Student: The target is a calponin-homology (CH) domain-containing protein from Apocrita, possibly just one domain of it: MSAGAEIGDNNVGEIYAWLDQIPLSRPKRNVARDFSDGVLMAELLKRYYPRHVDVQNYIPGSSIAKKIDNWCTLNRKVFPKLNLKLSKETINKVAQSQPGAIEKVLSEVRSKIIRDCNADRNSMFKDCEDAGGDELLKHATNPEDSLNQTVPKKTFLKVKKELEEKTQAIHILLKKVEHLESMLRFKEQRIEDLASQIQLCAQKT

The starting binder is a nanobody: QVQLQESGGGLVQAGGSLRLSCAASGSVFYGFAWTWYRQAPGKQREWVATMIYRGDTNYASSVEGRFTLSRDNAKNTVYLQMNSLKPEDTAVYYCNLASVTRSYWGQGTQVTVSS

Predicted complex (target, then binder):
Amino acid sequence: MSAGAEIGDNNVGEIYAWLDQIPLSRPKRNVARDFSDGVLMAELLKRYYPRHVDVQNYIPGSSIAKKIDNWCTLNRKVFPKLNLKLSKETINKVAQSQPGAIEKVLSEVRSKIIRDCNADRNSMFKDCEDAGGDELLKHATNPEDSLNQTVPKKTFLKVKKELEEKTQAIHILLKKVEHLESMLRFKEQRIEDLASQIQLCAQKT
Amino acid sequence: QVQLQESGGGLVQAGGSLRLSCAASGSVFYGFAWTWYRQAPGKQREWVATMIYRGDTNYASSVEGRFTLSRDNAKNTVYLQMNSLKPEDTAVYYCNLASVTRSYWGQGTQVTVSS
Repeated sequence: MSAGAEIGDNNVGEIYAWLDQIPLSRPKRNVARDFSDGVLMAELLKRYYPRHVDVQNYIPGSSIAKKIDNWCTLNRKVFPKLNLKLSKETINKVAQSQPGAIEKVLSEVRSKIIRDCNADRNSMFKDCEDAGGDELLKHATNPEDSLNQTVPKKTFLKVKKELEEKTQAIHILLKKVEHLESMLRFKEQRIEDLASQIQLCAQKT
Repeated sequence: QVQLQESGGGLVQAGGSLRLSCAASGSVFYGFAWTWYRQAPGKQREWVATMIYRGDTNYASSVEGRFTLSRDNAKNTVYLQMNSLKPEDTAVYYCNLASVTRSYWGQGTQVTVSS
């Protein structure tokens, strides 16, 4: 399954769970309606790309024309910086609160956020390699001399150690998330058990 | 881990109604959303409806007004009430329970709407 890439496949529940964790200025009771003017999308994008988004450019409005204007502004000023572009058809559908349309846009945005997180990680590795090895290799005019490395290896080993430390921290945090989800599951079961006991006592009267 | 079991599928005439059930074998806690998908023969699986933990529901345009999600927390079960069924609603219906980090799927239940 292509995670986050296609709205009609298997990721809508994940999109709704993701949205539920994001504090926004308005309630998310009906996502198609609540996102239709583009303002909540701008707020969401501001959290992940603060340098690309000025939320004051997006004014809440109930008219279709204002909703379309906000989405067109997003499509002109923000989405190109994310290598995304919404068609006029998609903009019309989201502005008219058509169910399914906003979920597709949110899926594409979520996928881009994930890819950018991965690209930042890869860029960090590339910078380390360039700083450590490539400077010495540039003094050598052929590939065989590239193995003559002294000072850049200290920088390489430092970044490698930092990567290992951060990788271990990520592993620990994932374990904590798993544990917390398990604790939540136990507590919710306890609540249901207590509620059932209350119902049984009420019935015996 | 959570296991999901769908039930309530079957054969129904156009204009009829069915209620699908999806029961979870474990606790469903904060941060999970219940989702129904469906897949007709030869087509991609499509989203039908989602209920978040707080109870807010969202529906695909093809079913809005005809389908209703509800749940029974005591039975750890979500229901999809399907009214005014059309032959186009014929599909295998899948229940999904997802958080940001986890996703669980049922085996599916067949719904067939005859003309």

Where do they meet?

Tutor: All structures and binding effects here are computational predictions, with no experimental measurements behind them. Numbering is sequential along each chain, not by an antibody scheme.

The site centers on a target helix carrying Val12, Gly13, Tyr16, Ala17 and Asp20. The binder's CDR2 surrounds Tyr16 and reaches Asp20, Arg29 and Val31, while CDR3 lies against Gly13 and Ala17. Framework residues Tyr37 and Trp47 cover the area around Val12. All three CDRs also reach a helical stretch of the target from Glu178 to Glu188.

Student: What happens on changing the binder's isoleucine 52 to asparagine?

Tutor: Predicted affinity decreases sharply. Ile52, in CDR2, rests against the target's Tyr16, and with asparagine the binder has no reliable placement. A polar amide is probably a poor substitute beside that ring, at least with these neighbors.

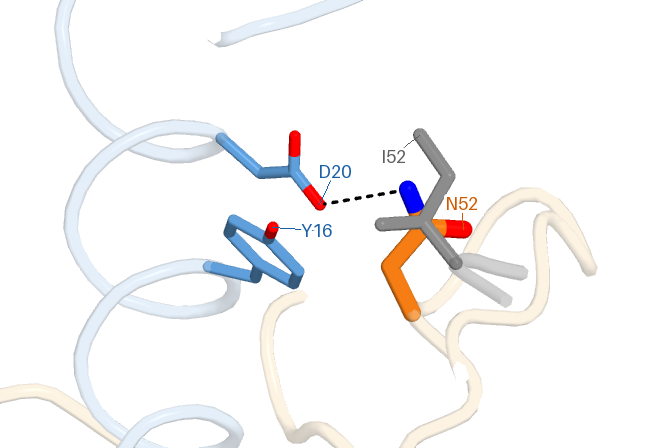
Isoleucine 52 to asparagine near target Tyr16 and Asp20, with the old side chain gray, the new one orange and target residues blue. Only one of the repeated predictions is pictured each time, with dashes for its possible hydrogen bonds; a bond that most other predictions lack is treated as absent in the text.

Student: And threonine 35 to lysine, in CDR1?

Tutor: That is predicted to be very damaging. Thr35 only grazes the target's Gly13, and the lysine candidate has no dependable pose. A long, charged side chain may not fit so near the helix.

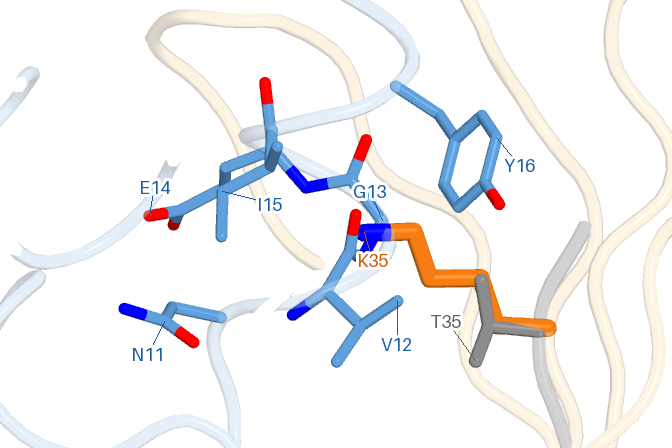
Threonine 35 to lysine beside target Val12, Gly13 and Glu14.

Student: What about phenylalanine 29 to serine, alanine 33 to valine and isoleucine 52 to asparagine together?

Tutor: This candidate is predicted to bind far worse. In CDR1, Phe29 lies against the target's Glu181, Leu184 and Arg185, and Ala33 skims Gly13. No trustworthy complex emerges after the changes. Asn52 was already damaging alone, so we learn little about the other two mutations.

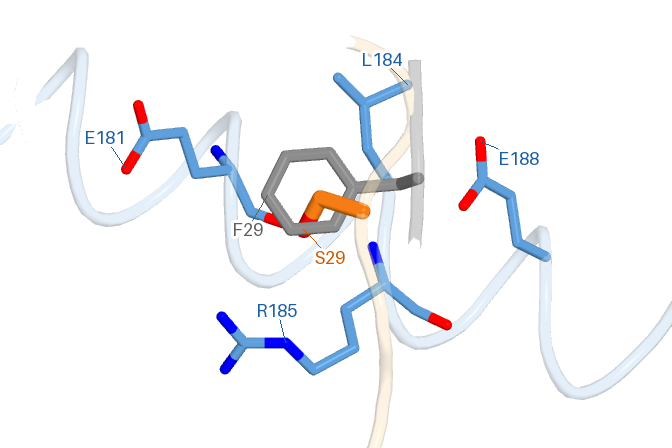
Phenylalanine 29 to serine near target Glu181, Leu184 and Arg185.

Student: How does aspartate 56 to arginine fare?

Tutor: Predicted affinity falls steeply. Asp56, in CDR2, sits against the target's Arg29, with Lys28 close by. The mutant's position is uncertain, plausibly because it brings a positive charge up to a positive loop.

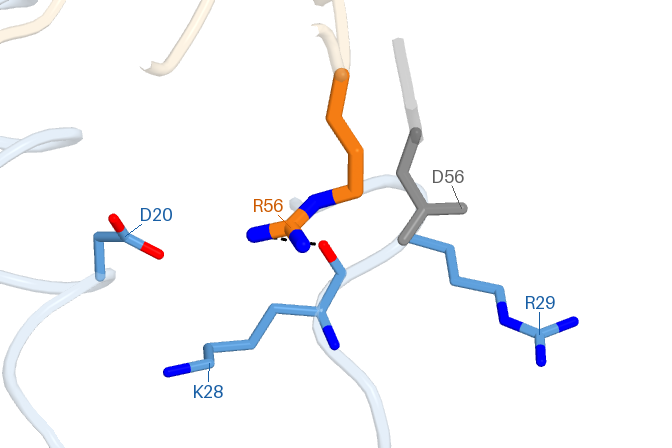
Aspartate 56 to arginine near target Lys28 and Arg29.

Student: Suppose we change phenylalanine 29 to tyrosine, tyrosine 59 to leucine and arginine 102 to leucine.

Tutor: The set is predicted to be tolerated, with no clear gain, so we keep the starting design. Tyr29 still leans on the target's Arg185, though no longer on Glu181 or Leu184. Position 59, in CDR2, brushes Pro99 either way. In CDR3, Leu102 gives up the salt bridge to Glu178 and just skims Glu181, suggesting that the bridge is dispensable.

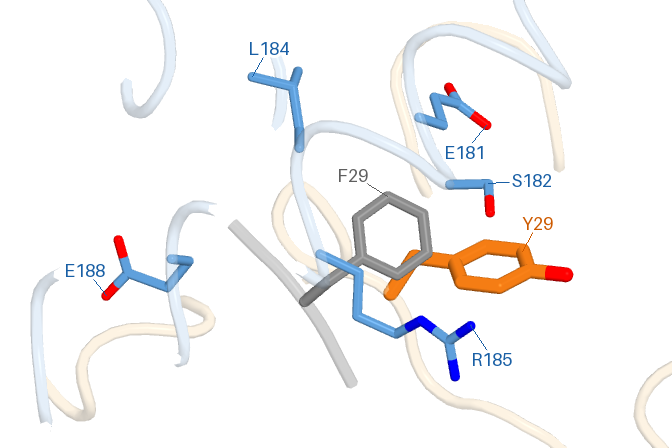
Phenylalanine 29 to tyrosine near target Glu181, Leu184 and Arg185.

Student: What of glycine 31 to tyrosine, isoleucine 52 to asparagine and tyrosine 53 to serine?

Tutor: This combination is predicted to be advantageous and becomes the best design so far. In CDR2, Tyr53 had a hydrogen bond to the target's Glu188, whereas Ser53 bonds to Asp20 through both side chain and backbone. Asn52 trades Tyr16 for light contact with Asp20 and Lys28. In CDR1, Gly31 grazed Ala17, and Tyr31 grazes Glu181. The binder's Asn58 also gains a hydrogen bond to the target's Arg29 backbone, while Arg102 loses its salt bridge.

Student: So Asn52 depends on its neighbors?

Tutor: Apparently. The smaller residue at 53 may let the loop settle against Asp20, but no mutation can take sole credit.

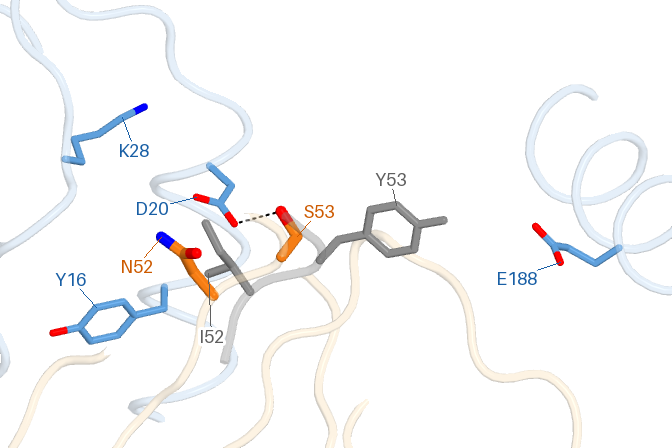
Isoleucine 52 to asparagine and tyrosine 53 to serine, with target Tyr16, Asp20, Lys28 and Glu188.

Student: On that design, what does alanine 33 to valine do alone?

Tutor: Predicted affinity increases, and Val33 joins the best design so far. Alanine only brushed the target's Gly13, Tyr16 and Ala17, while valine sits snugly against Tyr16 and Ala17. Its extra methyl groups probably fill a small hydrophobic gap. The gain comes even though the binder's Ala98 loses contact with Glu14, and its Trp105 with Asn10.

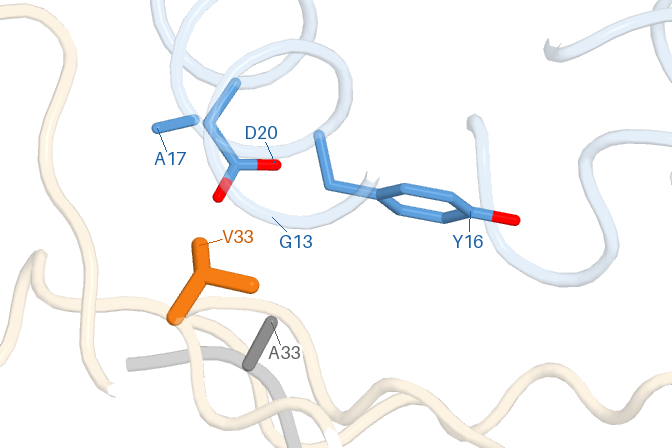
Alanine 33 to valine near target Gly13, Tyr16 and Ala17.

Student: What about phenylalanine 29 to tryptophan, tyrosine 31 to leucine and threonine 35 to arginine?

Tutor: They are predicted to be severely damaging, leaving no credible pose. Beforehand, Phe29 rests on the target's Glu181 and Arg185, Tyr31 skims Glu181 and Leu184, and Thr35 grazes Gly13. Arg35 is a suspect because lysine there was damaging too, but the CDR1 mutations are not separated.

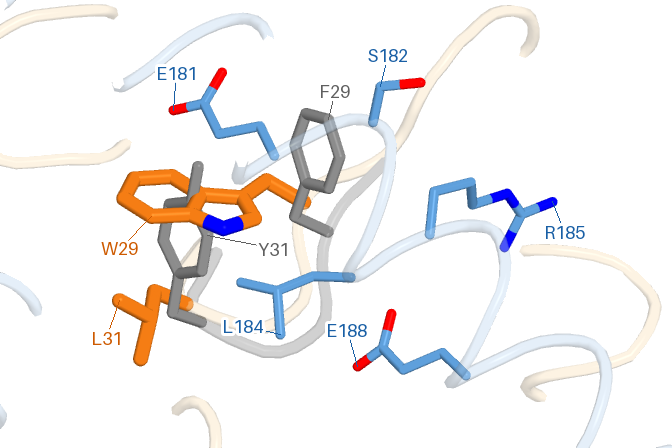
Phenylalanine 29 to tryptophan and tyrosine 31 to leucine near target Glu181, Leu184 and Arg185.

Student: And tyrosine 31 to asparagine, asparagine 52 to arginine and arginine 54 to glutamate?

Tutor: The candidate is predicted to bind much worse. Arg52 does reach the target's Tyr16 and Lys28 and forms a salt bridge with Asp20. But Glu54, in CDR2, loses arginine's own bridge to Asp20 and its hydrogen bond to the Lys28 backbone, and Asn31 makes no lasting contact. The binder's Ser27 picks up Glu188, yet Ser53 loses its backbone bond to Asp20 and Asn58 its bond to Arg29. Arg52 may unsettle the loop, and Asp20 may repel Glu54.

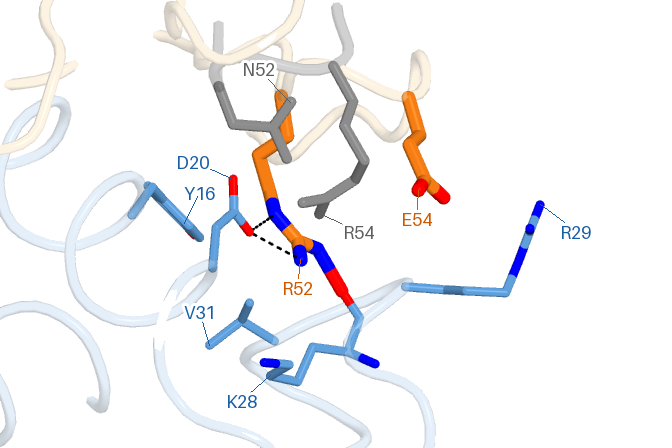
Asparagine 52 to arginine and arginine 54 to glutamate near target Tyr16, Asp20 and Lys28.

Student: How about arginine 54 to leucine, aspartate 56 to serine and alanine 98 to glycine?

Tutor: Predicted affinity drops greatly, and the binder cannot be placed with confidence. The mutations remove the charged groups facing the target's Asp20 and Arg29, along with the CDR3 methyl group resting on Gly13. Any of these losses could contribute.

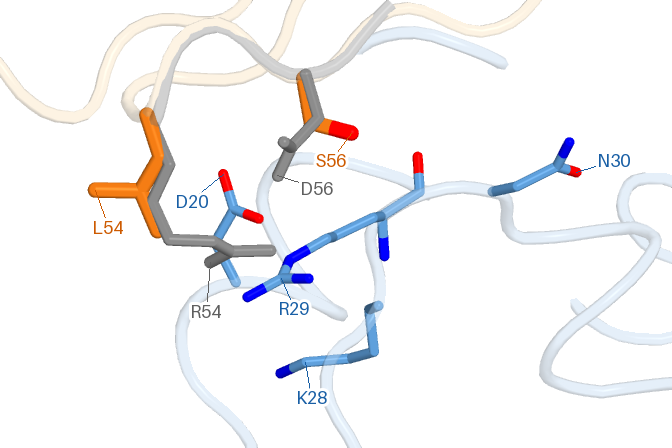
Arginine 54 to leucine and aspartate 56 to serine near target Asp20, Lys28 and Arg29.

Student: What does serine 53 to alanine do?

Tutor: It is predicted to bind worse. Serine's hydrogen bonds to the target's Asp20 give way to a faint touch. Since only the hydroxyl is removed, that group probably secures this part of CDR2, helping the backbone bond to form as well.

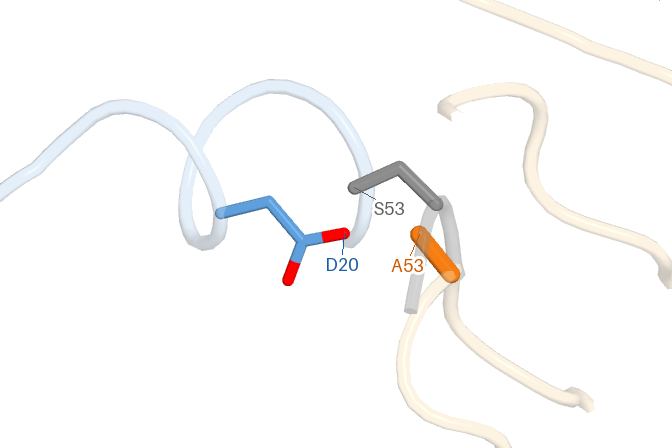
Serine 53 to alanine beside target Asp20.

Student: And asparagine 96 to glutamine, in CDR3?

Tutor: Predicted affinity is essentially unchanged, so Asn96 stays. Asparagine just reaches the target's Gly13, while the longer glutamine forms a hydrogen bond with Glu14. The new bond may only replace ones that both groups would otherwise make with water.

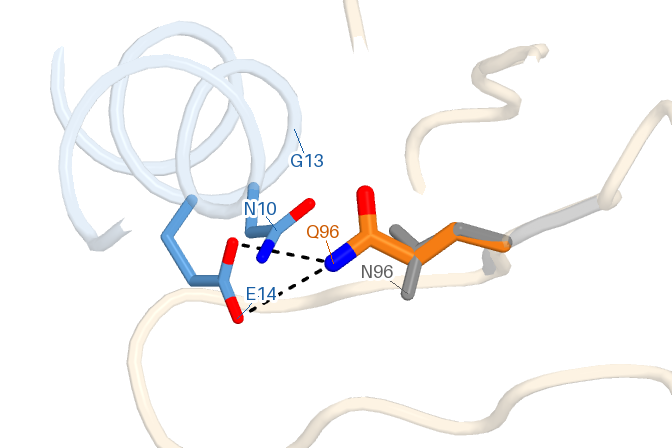
Asparagine 96 to glutamine near target Asn10, Gly13 and Glu14.

Student: What happens with threonine 50 to leucine, asparagine 52 to arginine and asparagine 58 to glutamine?

Tutor: These CDR2 mutations are predicted to be highly damaging. Leu50 adds contact with the target's Val12 while keeping Tyr16, and Arg52 again bridges to Asp20. However, Gln58 retains only Tyr16, losing asparagine's hydrogen bonds to the Arg29 and Val31 backbone. The binder's Ser53 also loses its bonds to Asp20, and Tyr37 its bond to Gly13. The larger side chains seem to gain contacts at the expense of well-placed hydrogen bonds, though the blame cannot be divided.

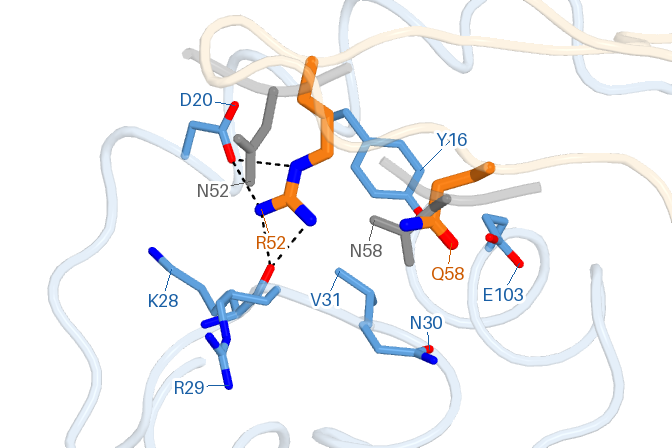
Asparagine 58 to glutamine and asparagine 52 to arginine near target Tyr16, Asp20, Arg29 and Val31.

Student: What about arginine 54 to glutamine alone?

Tutor: It is predicted to be tolerated but no better, so Arg54 remains. Glutamine has no steady partner, giving up the target's Asp20 and the Lys28 backbone. Arginine also sits near Lys28's positive charge, so its attraction and repulsion may roughly cancel. Losing this salt bridge therefore seems insufficient to explain the earlier large drops.

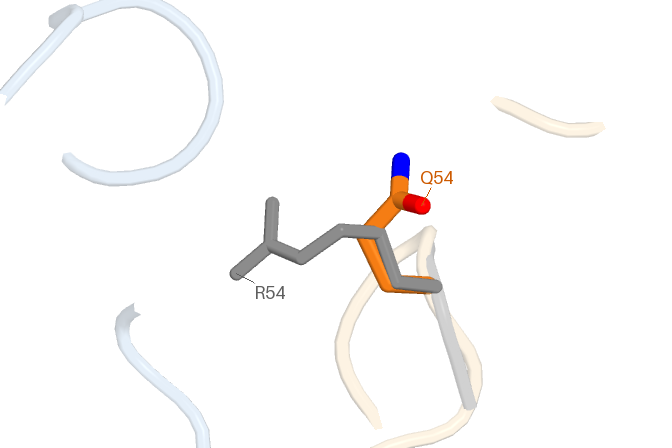
Arginine 54 to glutamine, with no target residue close enough to be drawn.

Student: And threonine 50 to tyrosine, arginine 54 to glutamate and aspartate 56 to glutamine?

Tutor: This candidate is predicted to bind far worse, with no well-defined complex. Thr50 lies against the target's Tyr16, where another ring could be crowded. Glu54 puts negative charge where arginine paired with Asp20, and Gln56 removes the negative charge beside Arg29. Each is a plausible cause.

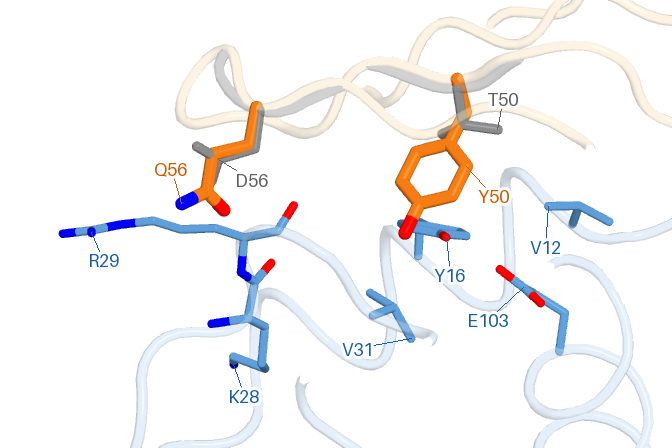
Threonine 50 to tyrosine and aspartate 56 to glutamine near target Val12, Tyr16 and Arg29.

Student: What does valine 33 to arginine do?

Tutor: Predicted affinity decreases drastically. Valine fits against the target's Tyr16 and Ala17, whereas arginine leaves the pose unresolved. A space that takes alanine and favors valine is probably too tight and nonpolar for it.

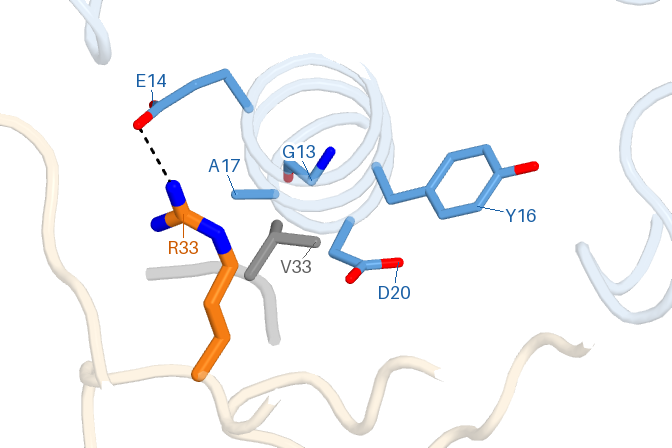
Valine 33 to arginine near target Tyr16, Ala17 and Asp20.

Student: Which design is best overall?

Tutor: The one combining glycine 31 to tyrosine, alanine 33 to valine, isoleucine 52 to asparagine and tyrosine 53 to serine. It is predicted to bind far better than the start, with a confidently modelled interface.

Its sequence is: QVQLQESGGGLVQAGGSLRLSCAASGSVFYYFVWTWYRQAPGKQREWVATMNSRGDTNYASSVEGRFTLSRDNAKNTVYLQMNSLKPEDTAVYYCNLASVTRSYWGQGTQVTVSS

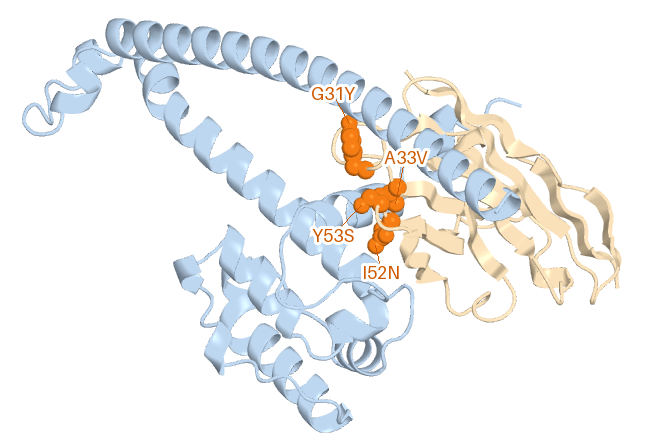
The final complex, with the target pale blue, the binder pale orange and side chains that differ from the start as orange spheres.

Student: So what does this target want from a binder?

Tutor: The predictions favor a close fit along the helix bearing the target's Tyr16, Ala17 and Asp20. On the binder, that means a small branched hydrophobic residue at 33 and a serine hydroxyl at 53 facing Asp20, with Asn52 supported only alongside Tyr31 and Ser53.

The favored design also keeps Thr50 on Tyr16, Asp56 beside Arg29, Asn58 bonded to the target's backbone, and an aromatic ring at 29 against Arg185. Its framework Tyr37 and Trp47 hold the region around Val12, though neither was varied. The salt bridges from Arg54 and Arg102 appear optional.

The predictions argue against long, positive side chains at 33, 35 and 56. Arginine at 52, glutamate at 54 and bulkier residues at 50 also look risky, although they appear only in combinations.